# Reading a Nanobody Interface on ComFB

The target was the competence protein ComFB from Bacillales, or perhaps one domain of it. Competence is the ability of bacteria to take up DNA. The binder, a nanobody, covered a mostly helical surface of mixed character. Greasy side chains formed one part of it, positive charges lay close by, and a loop added polar groups.

Target sequence: MEREYTNVMEEIVVTWVQVLMSGMEYQTFCSCGKCKNDIITLSLNNLPNYYVTTEEGRKRIFGNLNTEENRKWINKRIINAIHVVGQYPKH

Starting binder sequence: EVQLVESGGGLVQAGGSLRLFCAASGFTFSRGFAAWLRQAPGKRREWVALILPFDFTFYADSVKDRFTISRDNAKNTVSLQMNSLKPEDTAIYFCARLKSSGKLLWGQGTQVTVSS

Predicted starting complex, target first:
């Protein structure tokens, strides 16, 4: 059954991980489903959650997060998770 | 079917500016993300910029503060404004989108050549 709420941070992380893992910079790291899920999970466990139930709420949260400081901070956590999992895969 | 077409490439002198465009058919940019990648001769393809909903953006360190990705929902396009261009920015530039299947879709690319 489809949920009636979403986590905006999850949307950002899932998208950015898929994009980064599709680039050639991390091609030597395993990109299997388990490793991608481990990267996403590690990232989310080190980032705040922002659950929303409406499009207006989703827009507000994206807007609040959309600062240079927050984007750098989120990117740093995702990059760190990619390197941790890439060096120590558990698949 | 879903297609992406890049345009706006060309020859430009170092320090100059250029604006690339990505037009989409078969879907709309307003609800998704778009990315720009580039591939220089003899090099591997690299990410340049990413735009998520509500203009949430990420940039590669090599282009940060020089390139700006943006979306025009009225025209259903994504663009890349490239300022302070350097010879190392010479590459074929590709627009990309993540399909629901998890697979990337990208176009044929547009050539950008920056002369010294």

Residues are numbered sequentially along each chain. Structures and binding effects alike were computed from models, not measured, and whether any of these designs really binds is unknown.

In the starting model, the binder's second loop, CDR2, did most of the work. Its Leu50, Leu52 and Phe58 lay against the target's Ile12, Thr15, Trp16, Arg71 and Asn75. At the tip, Phe54 covered Arg58, Lys59 and Phe62, while Phe56 sat among Ile12, Phe62, Leu65, Asn66 and Arg71. The backbones of Asp55 and Thr57 hydrogen-bonded to Asn66 and Arg71. Framework Lys64 formed a salt bridge with Glu68. Phe33 of CDR1 and Leu98 and Leu104 of CDR3 completed the contact. This was the first parent sequence.

## The base of CDR2 and the edge of CDR3

Trial 1 combined two substitutions, arginine in place of Leu50 and lysine in place of Leu104. Predicted binding deteriorated greatly versus the parent sequence, which was kept. Leu50 had rested on the target's Trp16 and Leu104 on its Ser22; the variant had no reliable modelled placement to compare. Burying new positive charge against Trp16 was probably unfavorable, though the two changes were not separated.

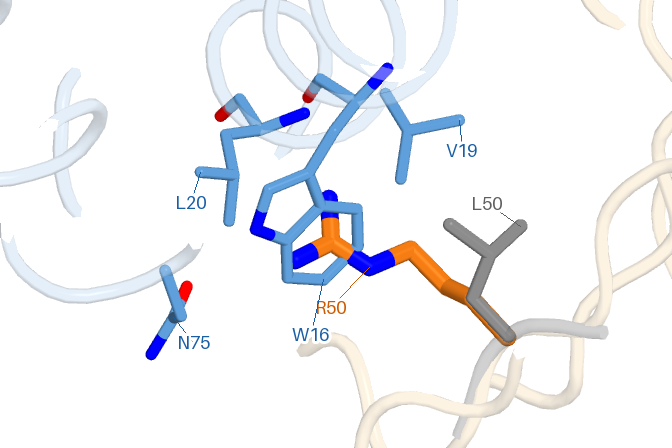
Arginine in place of Leu50, laid onto the earlier pose near target Trp16, Val19, Leu20 and Asn75, with the old side chain gray, the new one orange and target residues blue. In every panel, a dashed line is a polar contact in that particular model; the description keeps to bonds found in a majority of the models.

## The tip of CDR2

Trial 2 placed leucine in place of Phe54 and tryptophan in place of Phe56. The variant was annotated as strongly affinity-lowering, by prediction, and the parent sequence stood. Phe54 had covered Arg58, Lys59 and Phe62, and Phe56 had touched five target residues; no dependable new contacts could be read. Tryptophan is larger than phenylalanine, so it may have fitted poorly at 56.

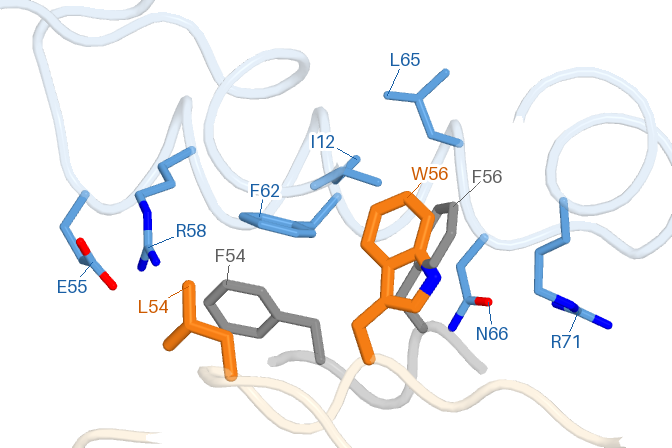
Leucine in place of Phe54 and tryptophan in place of Phe56, near target Ile12, Phe62, Leu65 and Arg71.

Trial 3 tested asparagine in place of Phe54 with threonine in place of Lys99. Following these substitutions, the modelled complex showed severely impaired binding, and the parent sequence was retained. Lys99, in CDR3, had made no steady contact with the target, whereas Phe54 had three partners. Asparagine is smaller and polar, so it may have covered Phe62 less well. The model was too uncertain to show this directly.

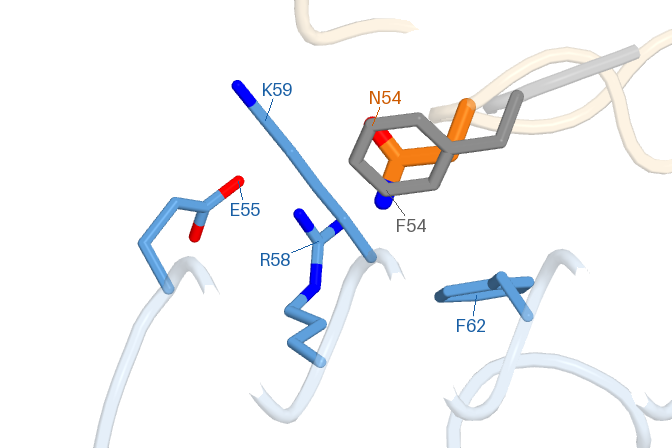
Asparagine in place of Phe54, near target Glu55, Arg58, Lys59 and Phe62.

Trial 4 paired glutamine in place of Phe54 with tyrosine in place of Phe56. Predicted binding again fell far below that of the parent sequence, which remained the reference. The contacts at stake were those of trial 2, and once more their replacements could not be placed with confidence. Tyrosine adds only a hydroxyl to phenylalanine; that polar group may have been unwelcome near Ile12 and Leu65.

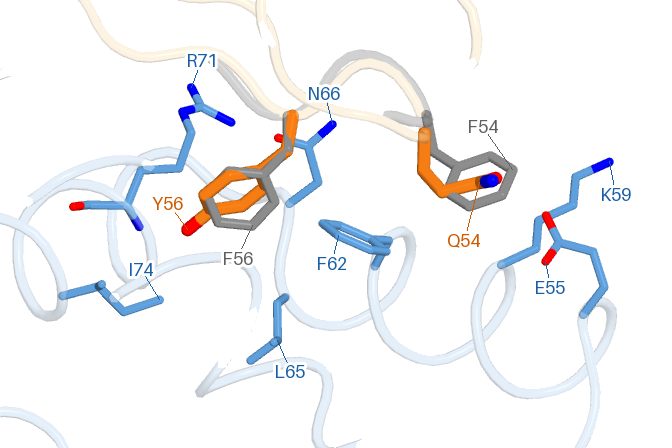
Glutamine in place of Phe54 and tyrosine in place of Phe56, laid onto the earlier pose near target Lys59, Phe62, Leu65 and Arg71.

## From the base of CDR2 to its turn

Trial 5 introduced tryptophan in place of Leu50 and glutamine in place of Asp55. The pair was annotated as affinity-preserving, by prediction, so the parent sequence did not change. Trp50 kept the contact with the target's Trp16 and added Val19. Residue 55 still hydrogen-bonded to Asn66 through its backbone, which may be why losing the aspartate's charge cost little. Phe54 gained Glu55, while Phe58 lost Ile12.

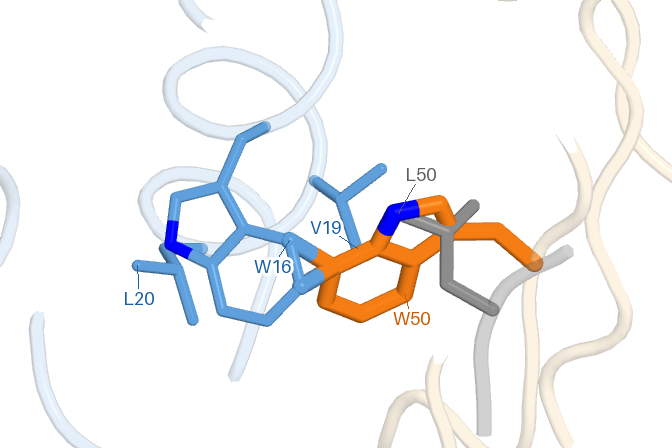
Tryptophan in place of Leu50, near target Trp16, Val19 and Leu20.

Trial 6 put threonine in place of Asp55 and glutamine in place of Phe56. Following the double change, the complex showed severely impaired binding in the prediction, and the parent sequence was kept. Asp55 had offered a backbone hydrogen bond to Asn66, and Phe56 a broad greasy contact. Polar glutamine was probably a poor substitute for that aromatic ring, but threonine's share is unknown.

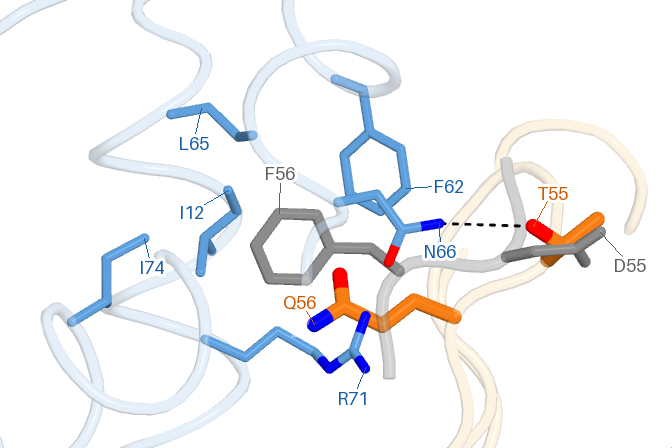
Threonine in place of Asp55 and glutamine in place of Phe56, near target Ile12, Phe62, Leu65 and Asn66.

Trial 7 combined proline in place of Leu52 with tyrosine in place of Phe54. Computed binding was much worse than for the parent sequence, which carried on. Leu52 had packed against the target's Ile12 and Thr15, Phe54 against Arg58, Lys59 and Phe62. Proline's rigid ring may have disturbed the loop, but with no trustworthy pose, neither substitution can be singled out.

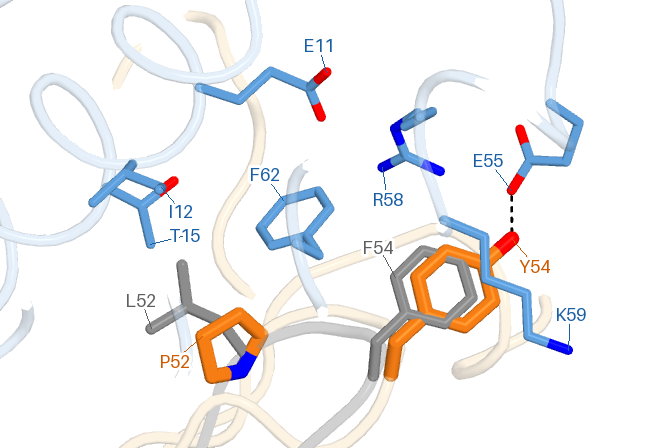
Proline in place of Leu52 and tyrosine in place of Phe54, near target Ile12, Thr15, Arg58 and Phe62.

Trial 8 set glutamate in place of Asp55 beside glutamine in place of Phe56. This variant was annotated as strongly affinity-lowering in the predictions, leaving the parent sequence in place. Glutamate keeps aspartate's negative charge, so loss of charge at 55 cannot account for the drop. Gln56 was shared with trial 6, which makes it a suspect, not a proven cause.

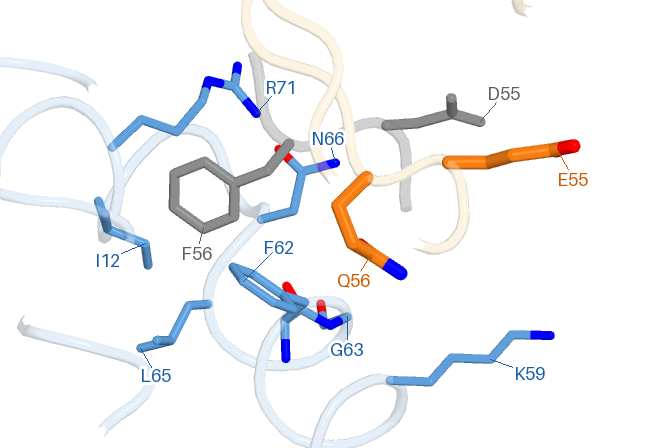
Glutamate in place of Asp55 and glutamine in place of Phe56, near target Ile12, Phe62, Leu65 and Asn66.

## CDR2 and CDR3 together

Trial 9 joined glutamine in place of Phe54 to tyrosine in place of Gly102. Following these substitutions, the complex showed unchanged predicted binding, and the parent sequence stayed. Gln54 still met Lys59 and Phe62, added Gly63, and hydrogen-bonded to Asn66 through its backbone. Tyr102 reached Gly33, Lys36 and Asn37, where glycine had only grazed Gln18. The larger CDR3 side chain may have offset the loss of an aromatic ring at 54.

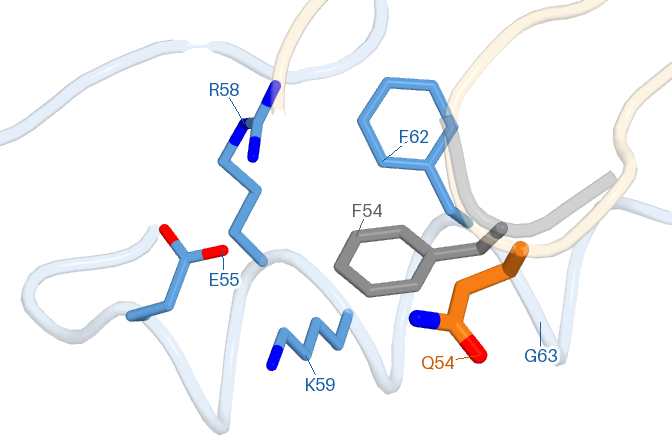
Glutamine in place of Phe54, near target Arg58, Lys59, Phe62 and Gly63.

Trial 10 tried asparagine in place of Phe54 and glycine in place of Asp55. Predicted binding deteriorated greatly versus the parent sequence, which was not replaced. The aromatic cover over Arg58, Lys59 and Phe62 and the backbone bond to Asn66 were both at risk, but the new arrangement was unresolved. Glycine's flexibility may have loosened the turn; Asn54 could equally have contributed.

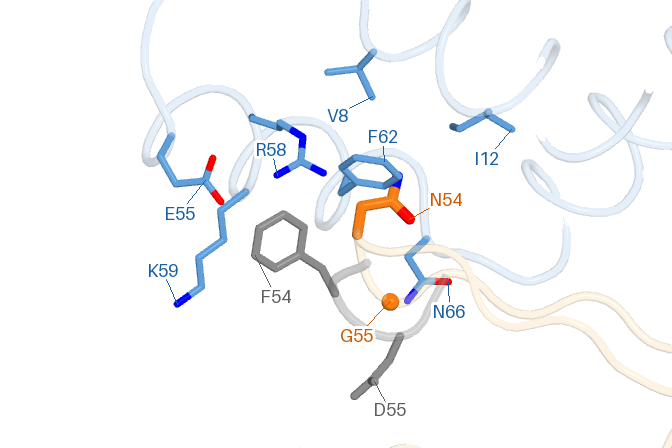
Asparagine in place of Phe54 and glycine in place of Asp55, laid onto the earlier pose near target Arg58, Lys59, Phe62 and Asn66.

Trial 11 brought tyrosine in place of Leu52 and serine in place of Thr57. It was annotated as affinity-preserving, a prediction that left the parent sequence as it was. Tyr52 kept Ile12 and Thr15, added Phe62, and hydrogen-bonded to Thr15 and to the backbone of Ile12 and Trp16. However, residue 57 lost its backbone bond to Arg71, and Asp55 its bond to Asn66. These gains and losses may have balanced.

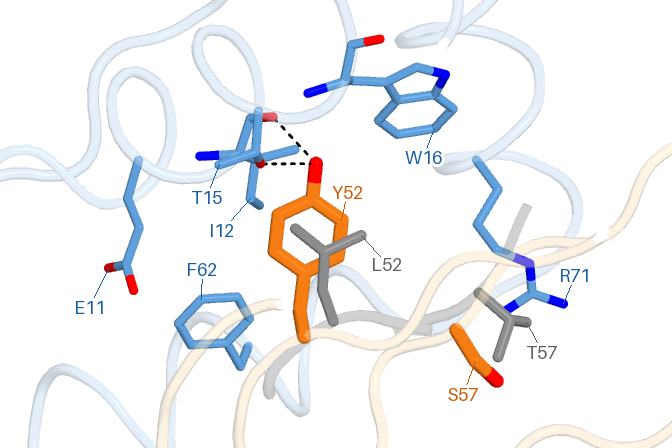
Tyrosine in place of Leu52 and serine in place of Thr57, near target Ile12, Thr15, Trp16 and Arg71.

Trial 12 used tyrosine in place of Phe56 and proline in place of Gly102. The modelled complex showed impaired binding, and the parent sequence was kept. Tyr56 held Phe62 and Asn66 and gained Gly63, but lost Ile12, Leu65 and Arg71. Pro102 gained packing and a backbone hydrogen bond at Lys36. Those gains apparently did not compensate for the reduced greasy contact around residue 56.

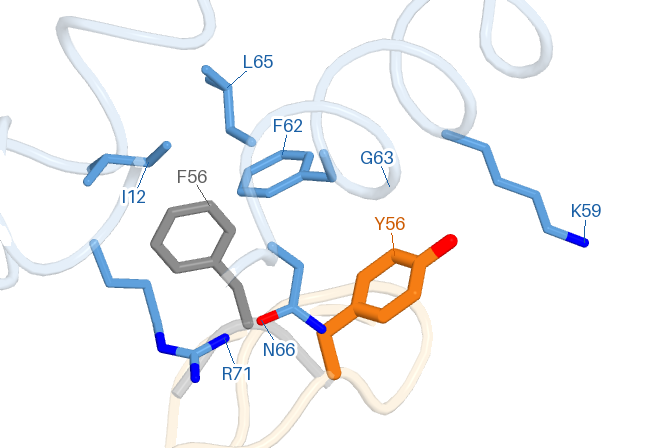
Tyrosine in place of Phe56, near target Ile12, Phe62, Gly63 and Leu65.

Trial 13 replaced both tip aromatics, with proline in place of Phe54 and isoleucine in place of Phe56. Binding was predicted to be worse than for the parent sequence, which remained. No firm contacts could be assigned to either new residue. Isoleucine is greasy but lacks an aromatic ring, so greasiness alone may not satisfy position 56; proline at 54 clouds that reading.

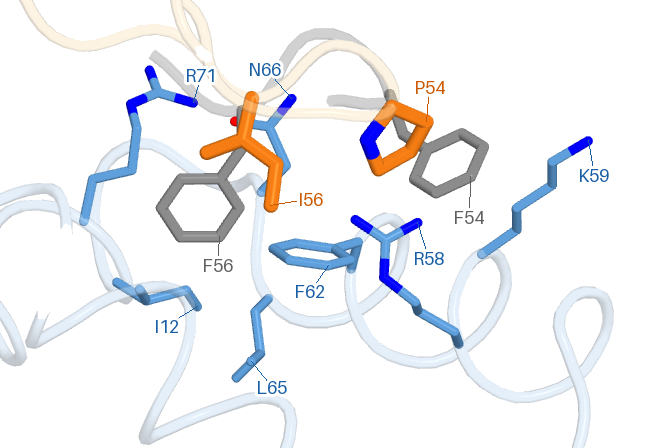
Proline in place of Phe54 and isoleucine in place of Phe56, near target Ile12, Arg58, Phe62 and Leu65.

## The center of CDR2

Trial 14 installed tryptophan in place of Leu52 and asparagine in place of Asp55. The variant was annotated as affinity-enhancing, by prediction, and became the new parent sequence. Trp52 kept Ile12 and Thr15, added Trp16 and Phe62, and hydrogen-bonded to Thr15. Asn55 preserved the backbone bond to Asn66. The larger aromatic surface at 52 plausibly helped, although the pair was tested only together.

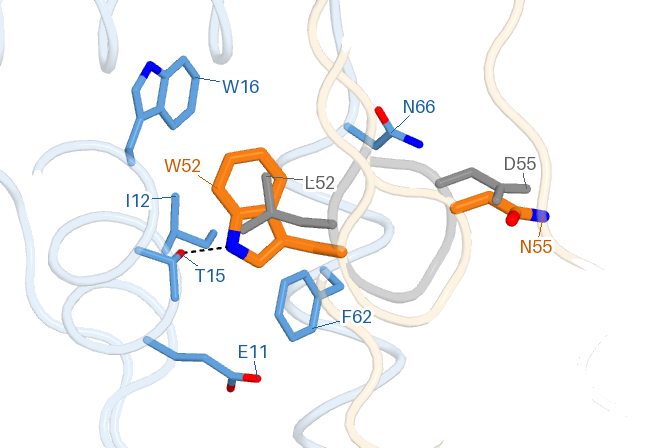
Tryptophan in place of Leu52 and asparagine in place of Asp55, near target Ile12, Thr15, Trp16 and Asn66.

Trial 15 started from that sequence, with glycine in place of Asn55 and asparagine in place of Phe58. Following these changes, the complex showed severely impaired predicted binding, so the parent with Trp52 and Asn55 was retained. Gly55 lost the bond to Asn66. Asn58 kept Trp16 but lost Arg71 and Asn75, and the whole pose shifted. Small, polar asparagine probably could not replace phenylalanine's broad contact, though Gly55 may share the blame.

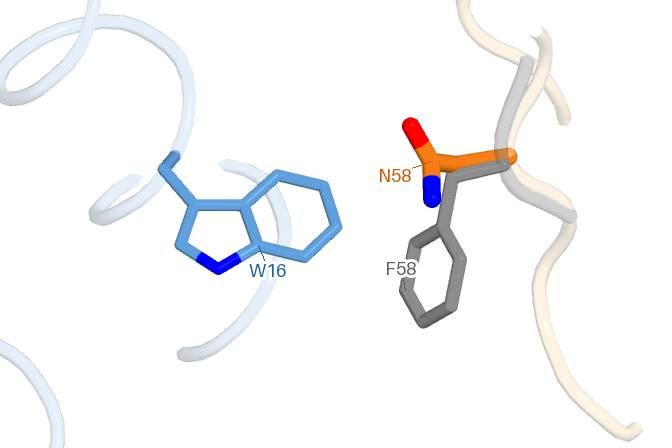
Asparagine in place of Phe58, with the old binder laid onto the new pose near target Trp16.

## CDR1 and the far side of CDR3

Trial 16 introduced asparagine in place of Phe33 and leucine in place of Gly102. Predicted binding improved over the parent sequence, and this variant replaced it. Asn33 gave up Val19 but kept Thr15 and added a hydrogen bond to it. Leu102 packed on Gly33, Lys36 and Asn37, with a backbone bond to Lys36. Added side-chain contact at 102 may have helped, but Asn33's contribution was not isolated. Trp52 now hydrogen-bonded to the backbone of Glu11 and Ile12 instead of to Thr15.

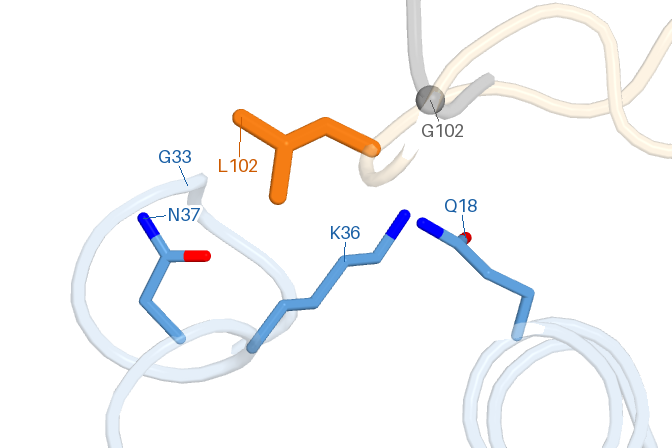
Leucine in place of Gly102, with the old binder laid onto the new pose near target Gln18, Gly33, Lys36 and Asn37.

The overall best design was therefore the one from trial 16, carrying Asn33, Trp52, Asn55 and Leu102. Its predicted binding was far better than the starting design's, with moderate confidence in the modelled interface.

Final binder sequence: EVQLVESGGGLVQAGGSLRLFCAASGFTFSRGNAAWLRQAPGKRREWVALIWPFNFTFYADSVKDRFTISRDNAKNTVSLQMNSLKPEDTAIYFCARLKSSLKLLWGQGTQVTVSS

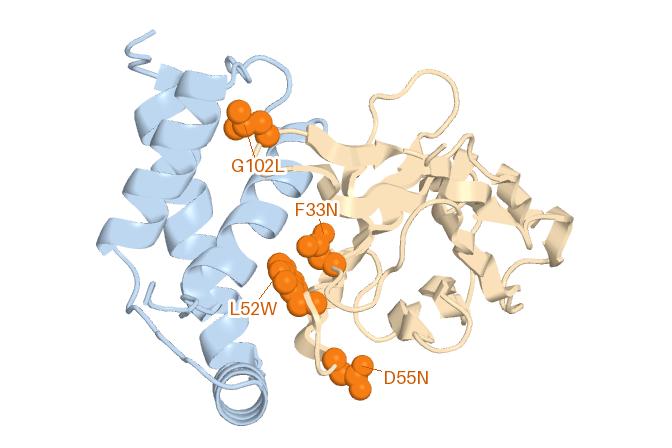
The whole final complex, with the target pale blue, the binder pale orange and the side chains that differ from the start shown as orange spheres.

## What this target wants from a binder

The predictions favor a CDR2 rich in aromatic residues. Position 56 most consistently favored phenylalanine: tryptophan, tyrosine, glutamine and isoleucine all appeared in weaker variants, though always with a second substitution. Position 52 favored a large aromatic that reaches Ile12, Thr15, Trp16 and Phe62. Tryptophan accompanied a gain, tyrosine held steady, and proline appeared in a much weaker pair. Phenylalanine also looks the safer choice at 54, although glutamine was tolerated alongside Tyr102.

At position 55, the backbone bond to Asn66 seems worth keeping. Asparagine and glutamine were compatible with it, while glycine appeared only in much weaker pairs. Position 50 tolerated tryptophan, but arginine there is best avoided near Trp16. Phe58 deserves caution, since its only replacement, asparagine, came with a large predicted loss.

In CDR3, position 102 can reach Lys36 and its neighbors. Leucine accompanied a gain and tyrosine a steady result; proline's weaker result was confounded by Tyr56. In CDR1, asparagine at 33 suits Thr15 in the best model. Finally, Lys64 pairs with the target's Glu68, but the nearby Arg58 and Lys72 argue against adding more positive charge around them.